The binder, a nanobody, covers a surface of a Prevotellaceae acyl carrier protein made up of a helix face, the acidic loop and short strand that follow it, and part of a neighbouring helix. All structures and binding outcomes here are predicted, not measured.

Target: MSRQQEIAQIVLEILEEPISEKSINEIINSQNITDMGMTSLNMVMFIVELENKYDCKIDITGLCTKDMHTVAGWCKLIDKVITK

Starting binder: QVQLVESGGGVVQPGRSLRLSCAASGSTDSIRKMGWYRQAPGKQRELVASILIRFNYINYADSVKGRFTISRDNSKNTMYLQMNSLKPEDTAVYYCYARALEEDDEGDTVAREYWGQGTQVTVSS

Folding the sequences together gives this model.
């Protein structure tokens, strides 16, 4: 599974409300995953899961909000953290 | 595919307890979230409690915090809802819920949702 697919799967797992047949590809292609039902709590849980999965620490105080809107943006943030 | 069967509903007096059970069968390894929803007559179905399985994260509706406890027995694919200090406003049909990640015909991963048939809980004198 690619890193984009791994991140998108986490999004599918943590969305709070019942969802009707959303796919990984819909999440990967979304221009704004926060509009798909991510609450502040879901976002914190998402970040903690990324830190655990990739054994890293994510400092959100300096993050660009548009990178946090897409799976590709999160992939770039994580690639910077773990390849160093 | 996942099938969910609830049991344990009934009629009880205020202040008493009930324990609901939900047995999951079928493709249970694909389940990522389980929970309980309830629907009172004339109201929308509302979340009572849920478990995000891989995260061991439990969420409760504010109206049931401190009174209800959700738990799972992983070895039996069974989820429980312990309902203590029951109130008349807890009267509803309680539904077991699961979210599973499954593959469609094209091999894409999709989230699918499953519901039990419901079990009636009535709290009245």
């Amino acid at each position: 599974m690619s890193r984009q697919q791994e991140i998108a799967q986490i999004v599918l797992e943590i969305l709070e409300e019942p969802i009707s047949e959303k796919s990984i590809n819909e999440i990967i292609n979304s221009q704004n995953i926060t509009d798909m039902g991510m609450t502040s709590l879901n976002m914190v849980m998402f970040i903690v899961e990324l830190e655990n999965k990739y054994d890293c620490k994510i400092d959100i105080t300096g993050l660009c909000t548009k990178d946090m809107h897409t799976v590709a943006g999160w992939c770039k943030l994580i690639d910077k953290v773990i390849t160093k | 595919q996942v099938q969910l069967v609830e049991s344990g509903g009934g009629v009880v007096q205020p202040g008493r307890s009930l324990r609901l059970s939900c047995a999951a069968s079928g493709s249970t390894d694909s389940i990522r979230k389980m929970g309980w929803y309830r629907q009172a007559p004339g109201k929308q179905r509302e979340l009572v409690a849920s478990i995000l399985i891989r995260f061991n994260y439990i969420n409760y509706a504010d109206s049931v915090k401190g009174r209800f406890t959700i738990s799972r027995d992983n070895s039996k694919n069974t989820m429980y809802l312990q309902m203590n200090s029951l109130k008349p406003e807890d009267t509803a049909v309680y539904y077991c819920y699961a979210r599973a990640l499954e593959e469609d015909d094209e091999g894409d991963t999709v989230a699918r949702e499953y519901w039990g048939q419901g079990t009636q809980v009535t709290v009245s004198s």

Numbering is sequential along each chain, with no antibody scheme. Binder CDR1 and CDR2 face target E13, M45 and E49, while CDR3 runs from target Q9 to N25. Each step is compared with the incumbent, the best design so far.

## Step 1

Variant F55D/Y97M/L101V/T109S is predicted to be strongly affinity-lowering. No reliable pose emerges. D55 would bring negative charge to where F55 rests against target I14 and E49. The other replacements shrink side chains that meet target P18, the Q9–E13 helix and I24. Their effects cannot be separated.

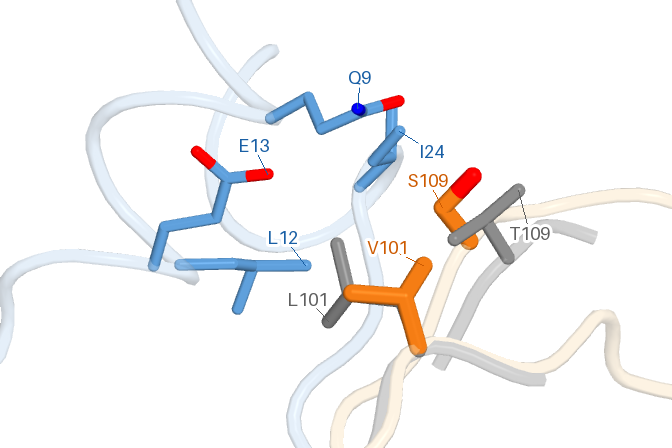
T109S and L101V, overlaid on the earlier pose near target Q9, L12, E13 and I24, with old side chains gray, new ones orange and target residues blue. Each close-up shows one of several predicted models, with close polar atoms joined by dashes; the discussion ignores those that don't recur across predictions.

## Step 2

If F55W/L101Y is made, binding is likely to be much poorer. The model finds no convincing complex. Both replacements enlarge side chains already touching the target's Q9–I14 helix, so crowding is plausible.

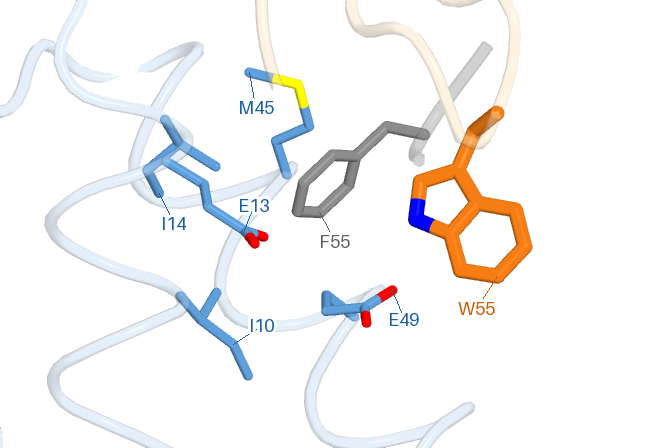
F55W, overlaid on the earlier pose near target I10, E13, I14, M45 and E49.

## Step 3

With V110W, the binder is predicted to grip better. In CDR3, valine touches only target S23, whereas tryptophan spreads across E21, K22 and S23. The broad ring probably covers this strand more fully. Binder D108 gains a hydrogen bond to the target N25 backbone, although binder Y57 leaves target L41. This variant becomes the incumbent.

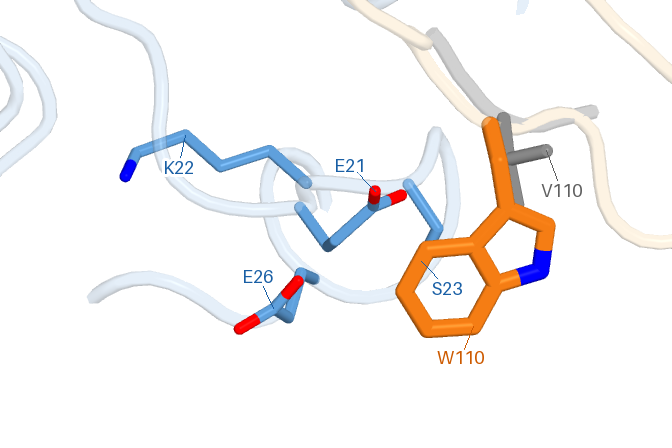
V110W beside target E21, K22, S23 and E26.

## Step 4

Variant R32Y/L52I/Y57L/E113S is predicted to be affinity-lowering. Y32 lies against target L12 and E13 but cannot keep arginine's salt bridge. I52 loses target M45, which L57 retains, and S113 gives up the hold on target P18 and the I19 backbone. Binder R99 also loses three backbone hydrogen bonds while gaining one, suggesting a loosened central anchor.

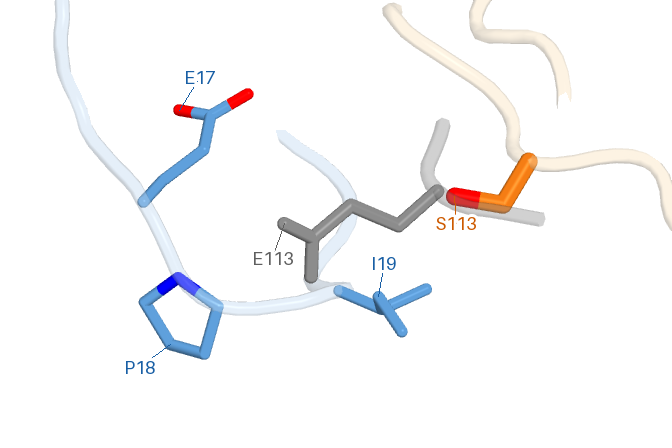
E113S beside target E17, P18 and I19.

## Step 5

If F55G/A111G is made, binding is expected to be better. G55 gives up the ring's contacts with target E13 and I14, and G111 preserves the backbone hydrogen bond to target K22. Binder R54 settles against target I10 and E49 but loses its salt bridge to the latter. The contacts do not clearly explain the gain. Both glycines are carried forward.

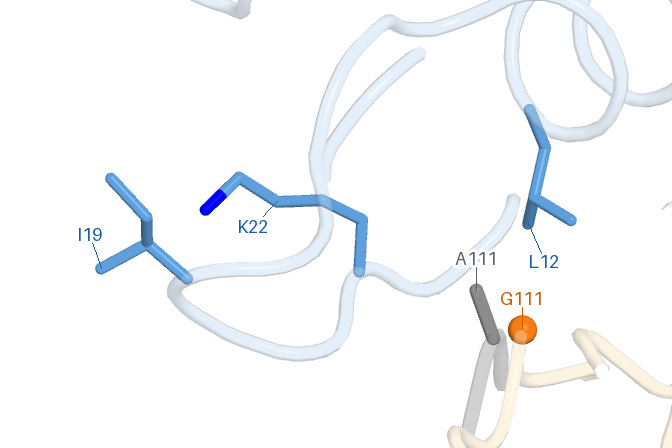
A111G beside target L12, I19 and K22.

## Step 6

With N56G/E113D, the modelled grip is worse. Binder position 56 has little contact in either form. D113 trades contacts with target P18 and E21 for I19, while binder Y57 loses a hydrogen bond to target E49. A further glycine may leave CDR2 too flexible.

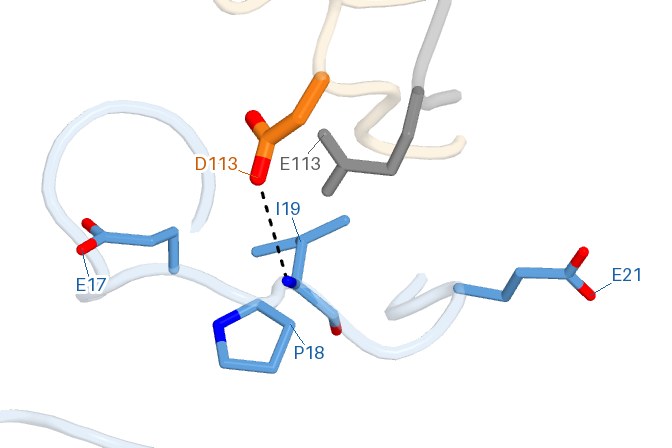
E113D beside target E17, P18, I19 and E21.

## Step 7

Variant R32K/R54Y is predicted to be sharply affinity-lowering. It has no dependable pose. Both original arginines form salt bridges with target E13. Lysine keeps the charge with fewer hydrogen-bond donors and tyrosine removes it, which probably suits this acidic patch poorly.

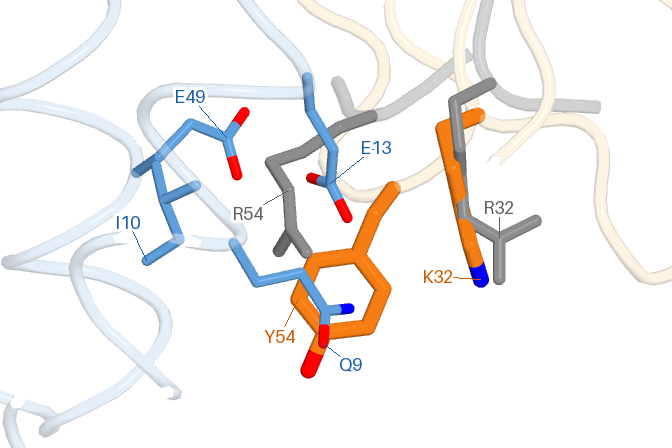
R54Y and R32K beside target Q9, I10, E13 and E49.

## Step 8

If R54F/Y97Q is made, binding is likely to be far poorer. The binder cannot be placed with confidence. Its Y97 has no persistent target contact in the incumbent, so suspicion falls on replacing the charge of R54 with a nonpolar ring between target E13 and E49. An effect of Q97 on the binder's fold remains possible.

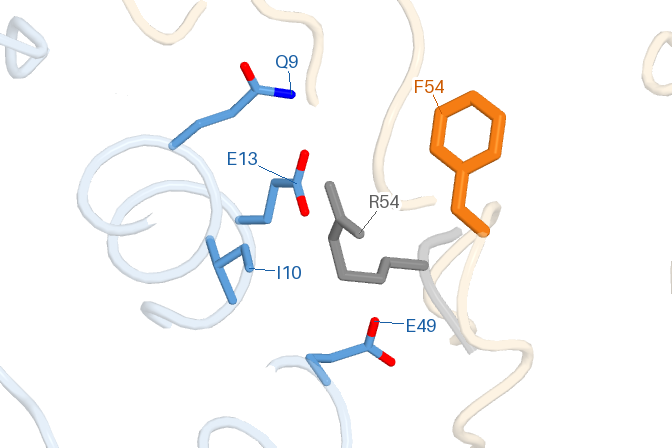
R54F beside target Q9, I10, E13 and E49.

## Step 9

With G55R/Y57N/R99K/E113P, the predicted grip is much worse. No settled complex results. In the incumbent, R99 hydrogen-bonds to the backbone of target L12, E13 and L15, a network that lysine is unlikely to reproduce. N57 removes a ring from target M45 and E49, R55 adds bulk nearby, and P113 restricts a backbone that bonds to target E21. Any of these could contribute.

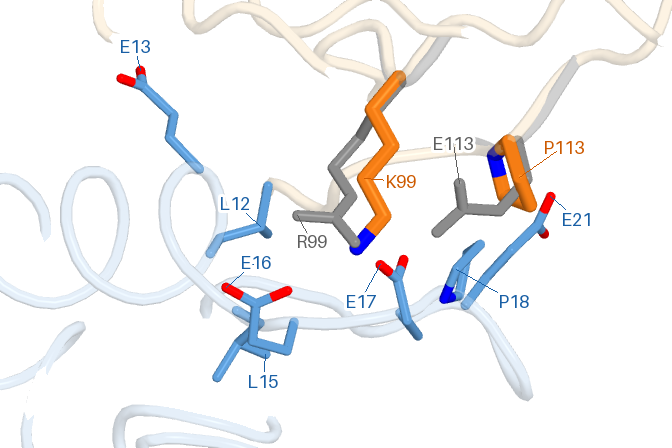
R99K and E113P, overlaid on the earlier pose near target L12, E13, L15, E16, E17, P18 and E21.

## Step 10

Variant R32Y/G111F is computed to be strongly affinity-lowering. Its pose is uncertain. Y32 removes a salt bridge to target E13, but step 4 tolerates that replacement well enough to dock. This points to F111, whose ring may obstruct the close backbone pairing with target K22.

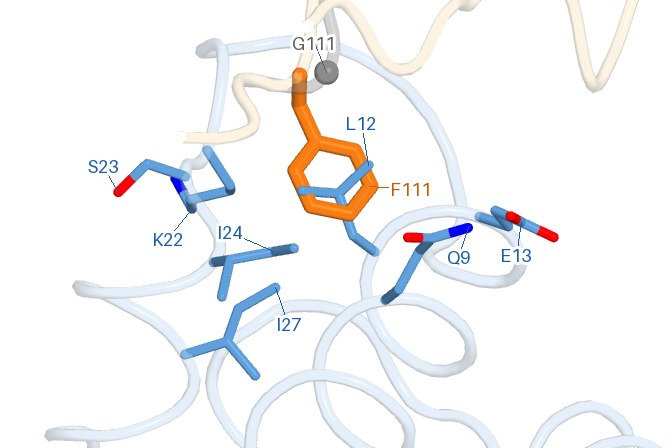
G111F, overlaid on the earlier pose near target Q9, L12, E13, K22, S23, I24 and I27.

## Step 11

If W110V/E113D is made, binding is expected to be poorer. Valine retains target E21 and S23 but loses K22 and E26, which tryptophan reaches in the incumbent. D113 again shifts to target I19. The result agrees with step 3, although the two replacements are not separated here.

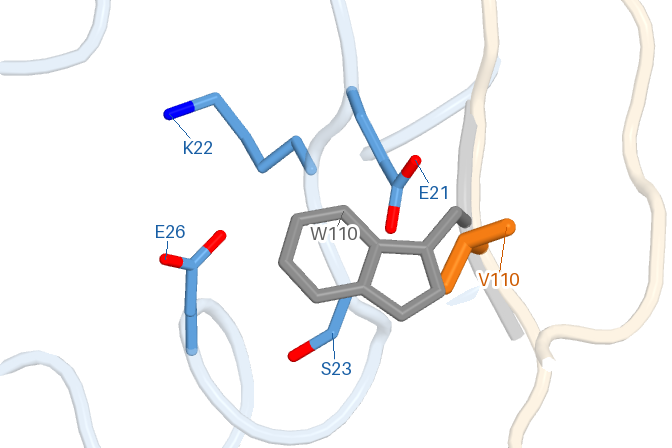
W110V beside target E21, K22, S23 and E26.

## Step 12

With R32Y/R54S, the binder is predicted to grip worse. Y32 still rests on target E13, but S54 only grazes E13 and E49. Both salt bridges to target E13 disappear, as does the hydrogen bond from binder R99 to its backbone. Lost charge pairing is a likely cause.

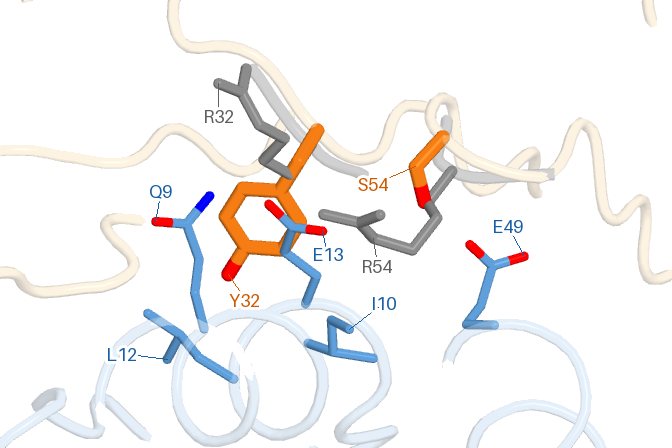
R54S and R32Y beside target Q9, I10, L12, E13 and E49.

## Step 13

Variant R32G/R54G is predicted to be severely affinity-lowering. No credible pose remains. The same two charges go as in step 12, now with no side chains left to cover target E13. That loss, or greater loop flexibility, may explain the larger drop.

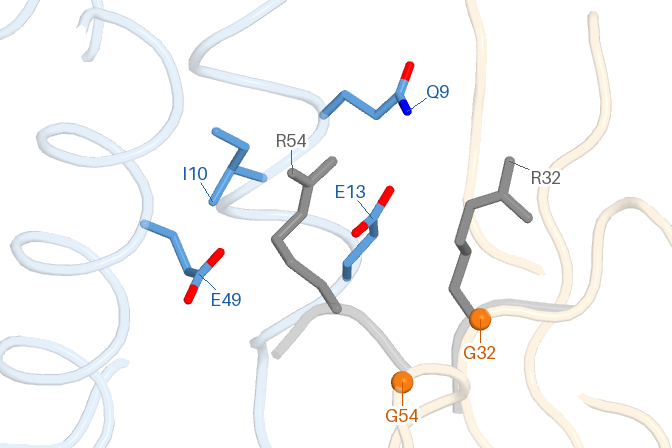
R54G and R32G, overlaid on the earlier pose near target Q9, I10, E13 and E49.

## Step 14

If R32N/T109I is made, binding is likely to be poorer. N32 exchanges the salt bridge with target E13 for a backbone hydrogen bond. I109 keeps threonine's packing and backbone bond with target I24, while binder W110 loses target E26. The missing charge is a plausible but unproven cause.

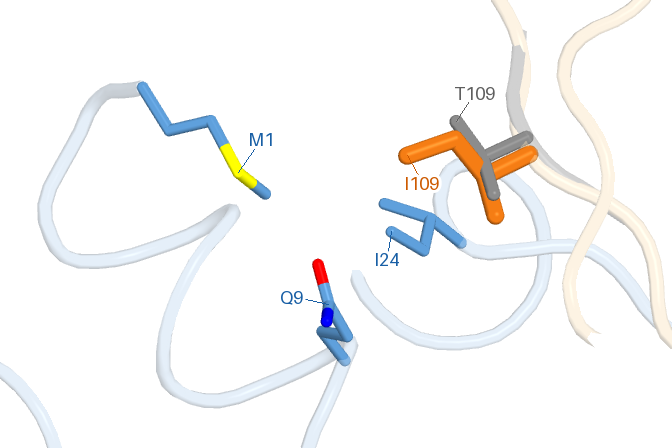
T109I beside target M1, Q9 and I24.

## Step 15

With G55F/L101I/T109I/E113D, the modelled grip is better. The restored F55 covers target E13, I14, M45 and E49. I101 keeps target Q9 and L12, and I109 keeps I24. D113 now lies along target P18–S20 and hydrogen-bonds to the I19 and S20 backbone. These gains may offset the loss of binder R32's salt bridge. Since D113 and I109 also occur in losing variants, and F55 is removed in a winning one, context appears to matter. All four replacements enter the incumbent.

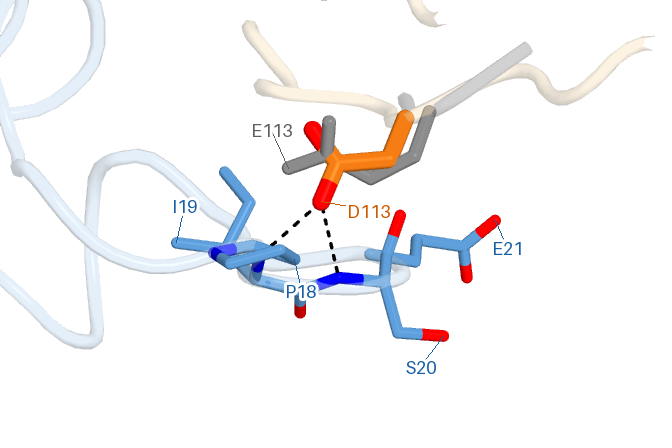
E113D beside target P18, I19, S20 and E21.

## Step 16

Variant Y57F/I101L/G111L/D113E is predicted to be strongly affinity-lowering. F57 keeps target L41 and M45, but L101 loses target L12. L111 touches that residue instead and forfeits the backbone bond to target K22. E113 makes no lasting contact, and binder K33 releases the backbone of target L15 and E16. Bulk at position 111 may push CDR3 away from the strand.

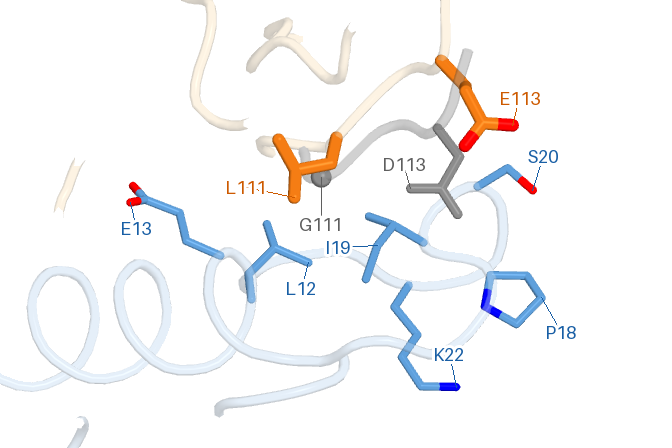
G111L and D113E beside target L12, E13, P18, I19, S20 and K22.

## Design preferences

The best design is that of step 15, carrying L101I/T109I/V110W/A111G/E113D relative to the start. It has a confidently modelled interface and is predicted to bind far better than the starting binder.

Final binder: QVQLVESGGGVVQPGRSLRLSCAASGSTDSIRKMGWYRQAPGKQRELVASILIRFNYINYADSVKGRFTISRDNSKNTMYLQMNSLKPEDTAVYYCYARAIEEDDEGDIWGRDYWGQGTQVTVSS

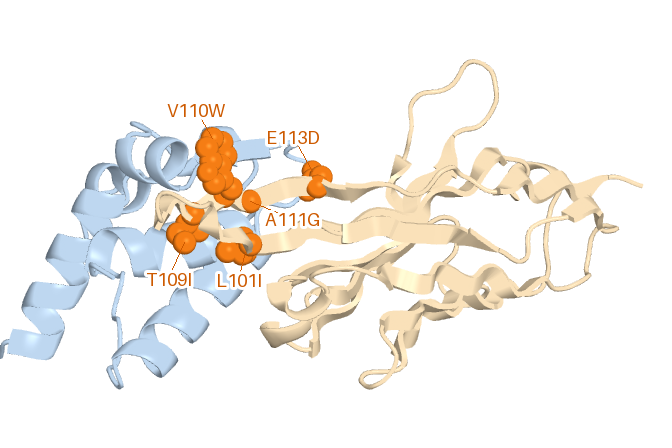
The final complex, with the target pale blue, the binder pale orange and side chains that differ from the start as orange spheres.

The predictions favor positive charge and hydrogen-bond donors against the target's acidic helix and loop. Binder R54 pairs with target E13 and E49, R32 rests on E13, and K33 and R99 bond to the backbone between target L12 and E17. Every variant replacing R32, R54 or R99 fares worse, though always with other changes present.

Nonpolar contacts surround these anchors. Binder L52, F55 and Y57 cover the target patch of I14, L41 and M45, although glycine also serves at 55. Binder I101 meets target L12, and Y37 and W115 meet target P18.

Along the target's loop and strand, the predictions favor backbone pairing through binder I109, a small residue at 111 and, in the final context, aspartate at 113. Tryptophan at 110 is the only replacement shown to help on its own. They argue against bulk at 111 and against stripping positive charge from around target E13.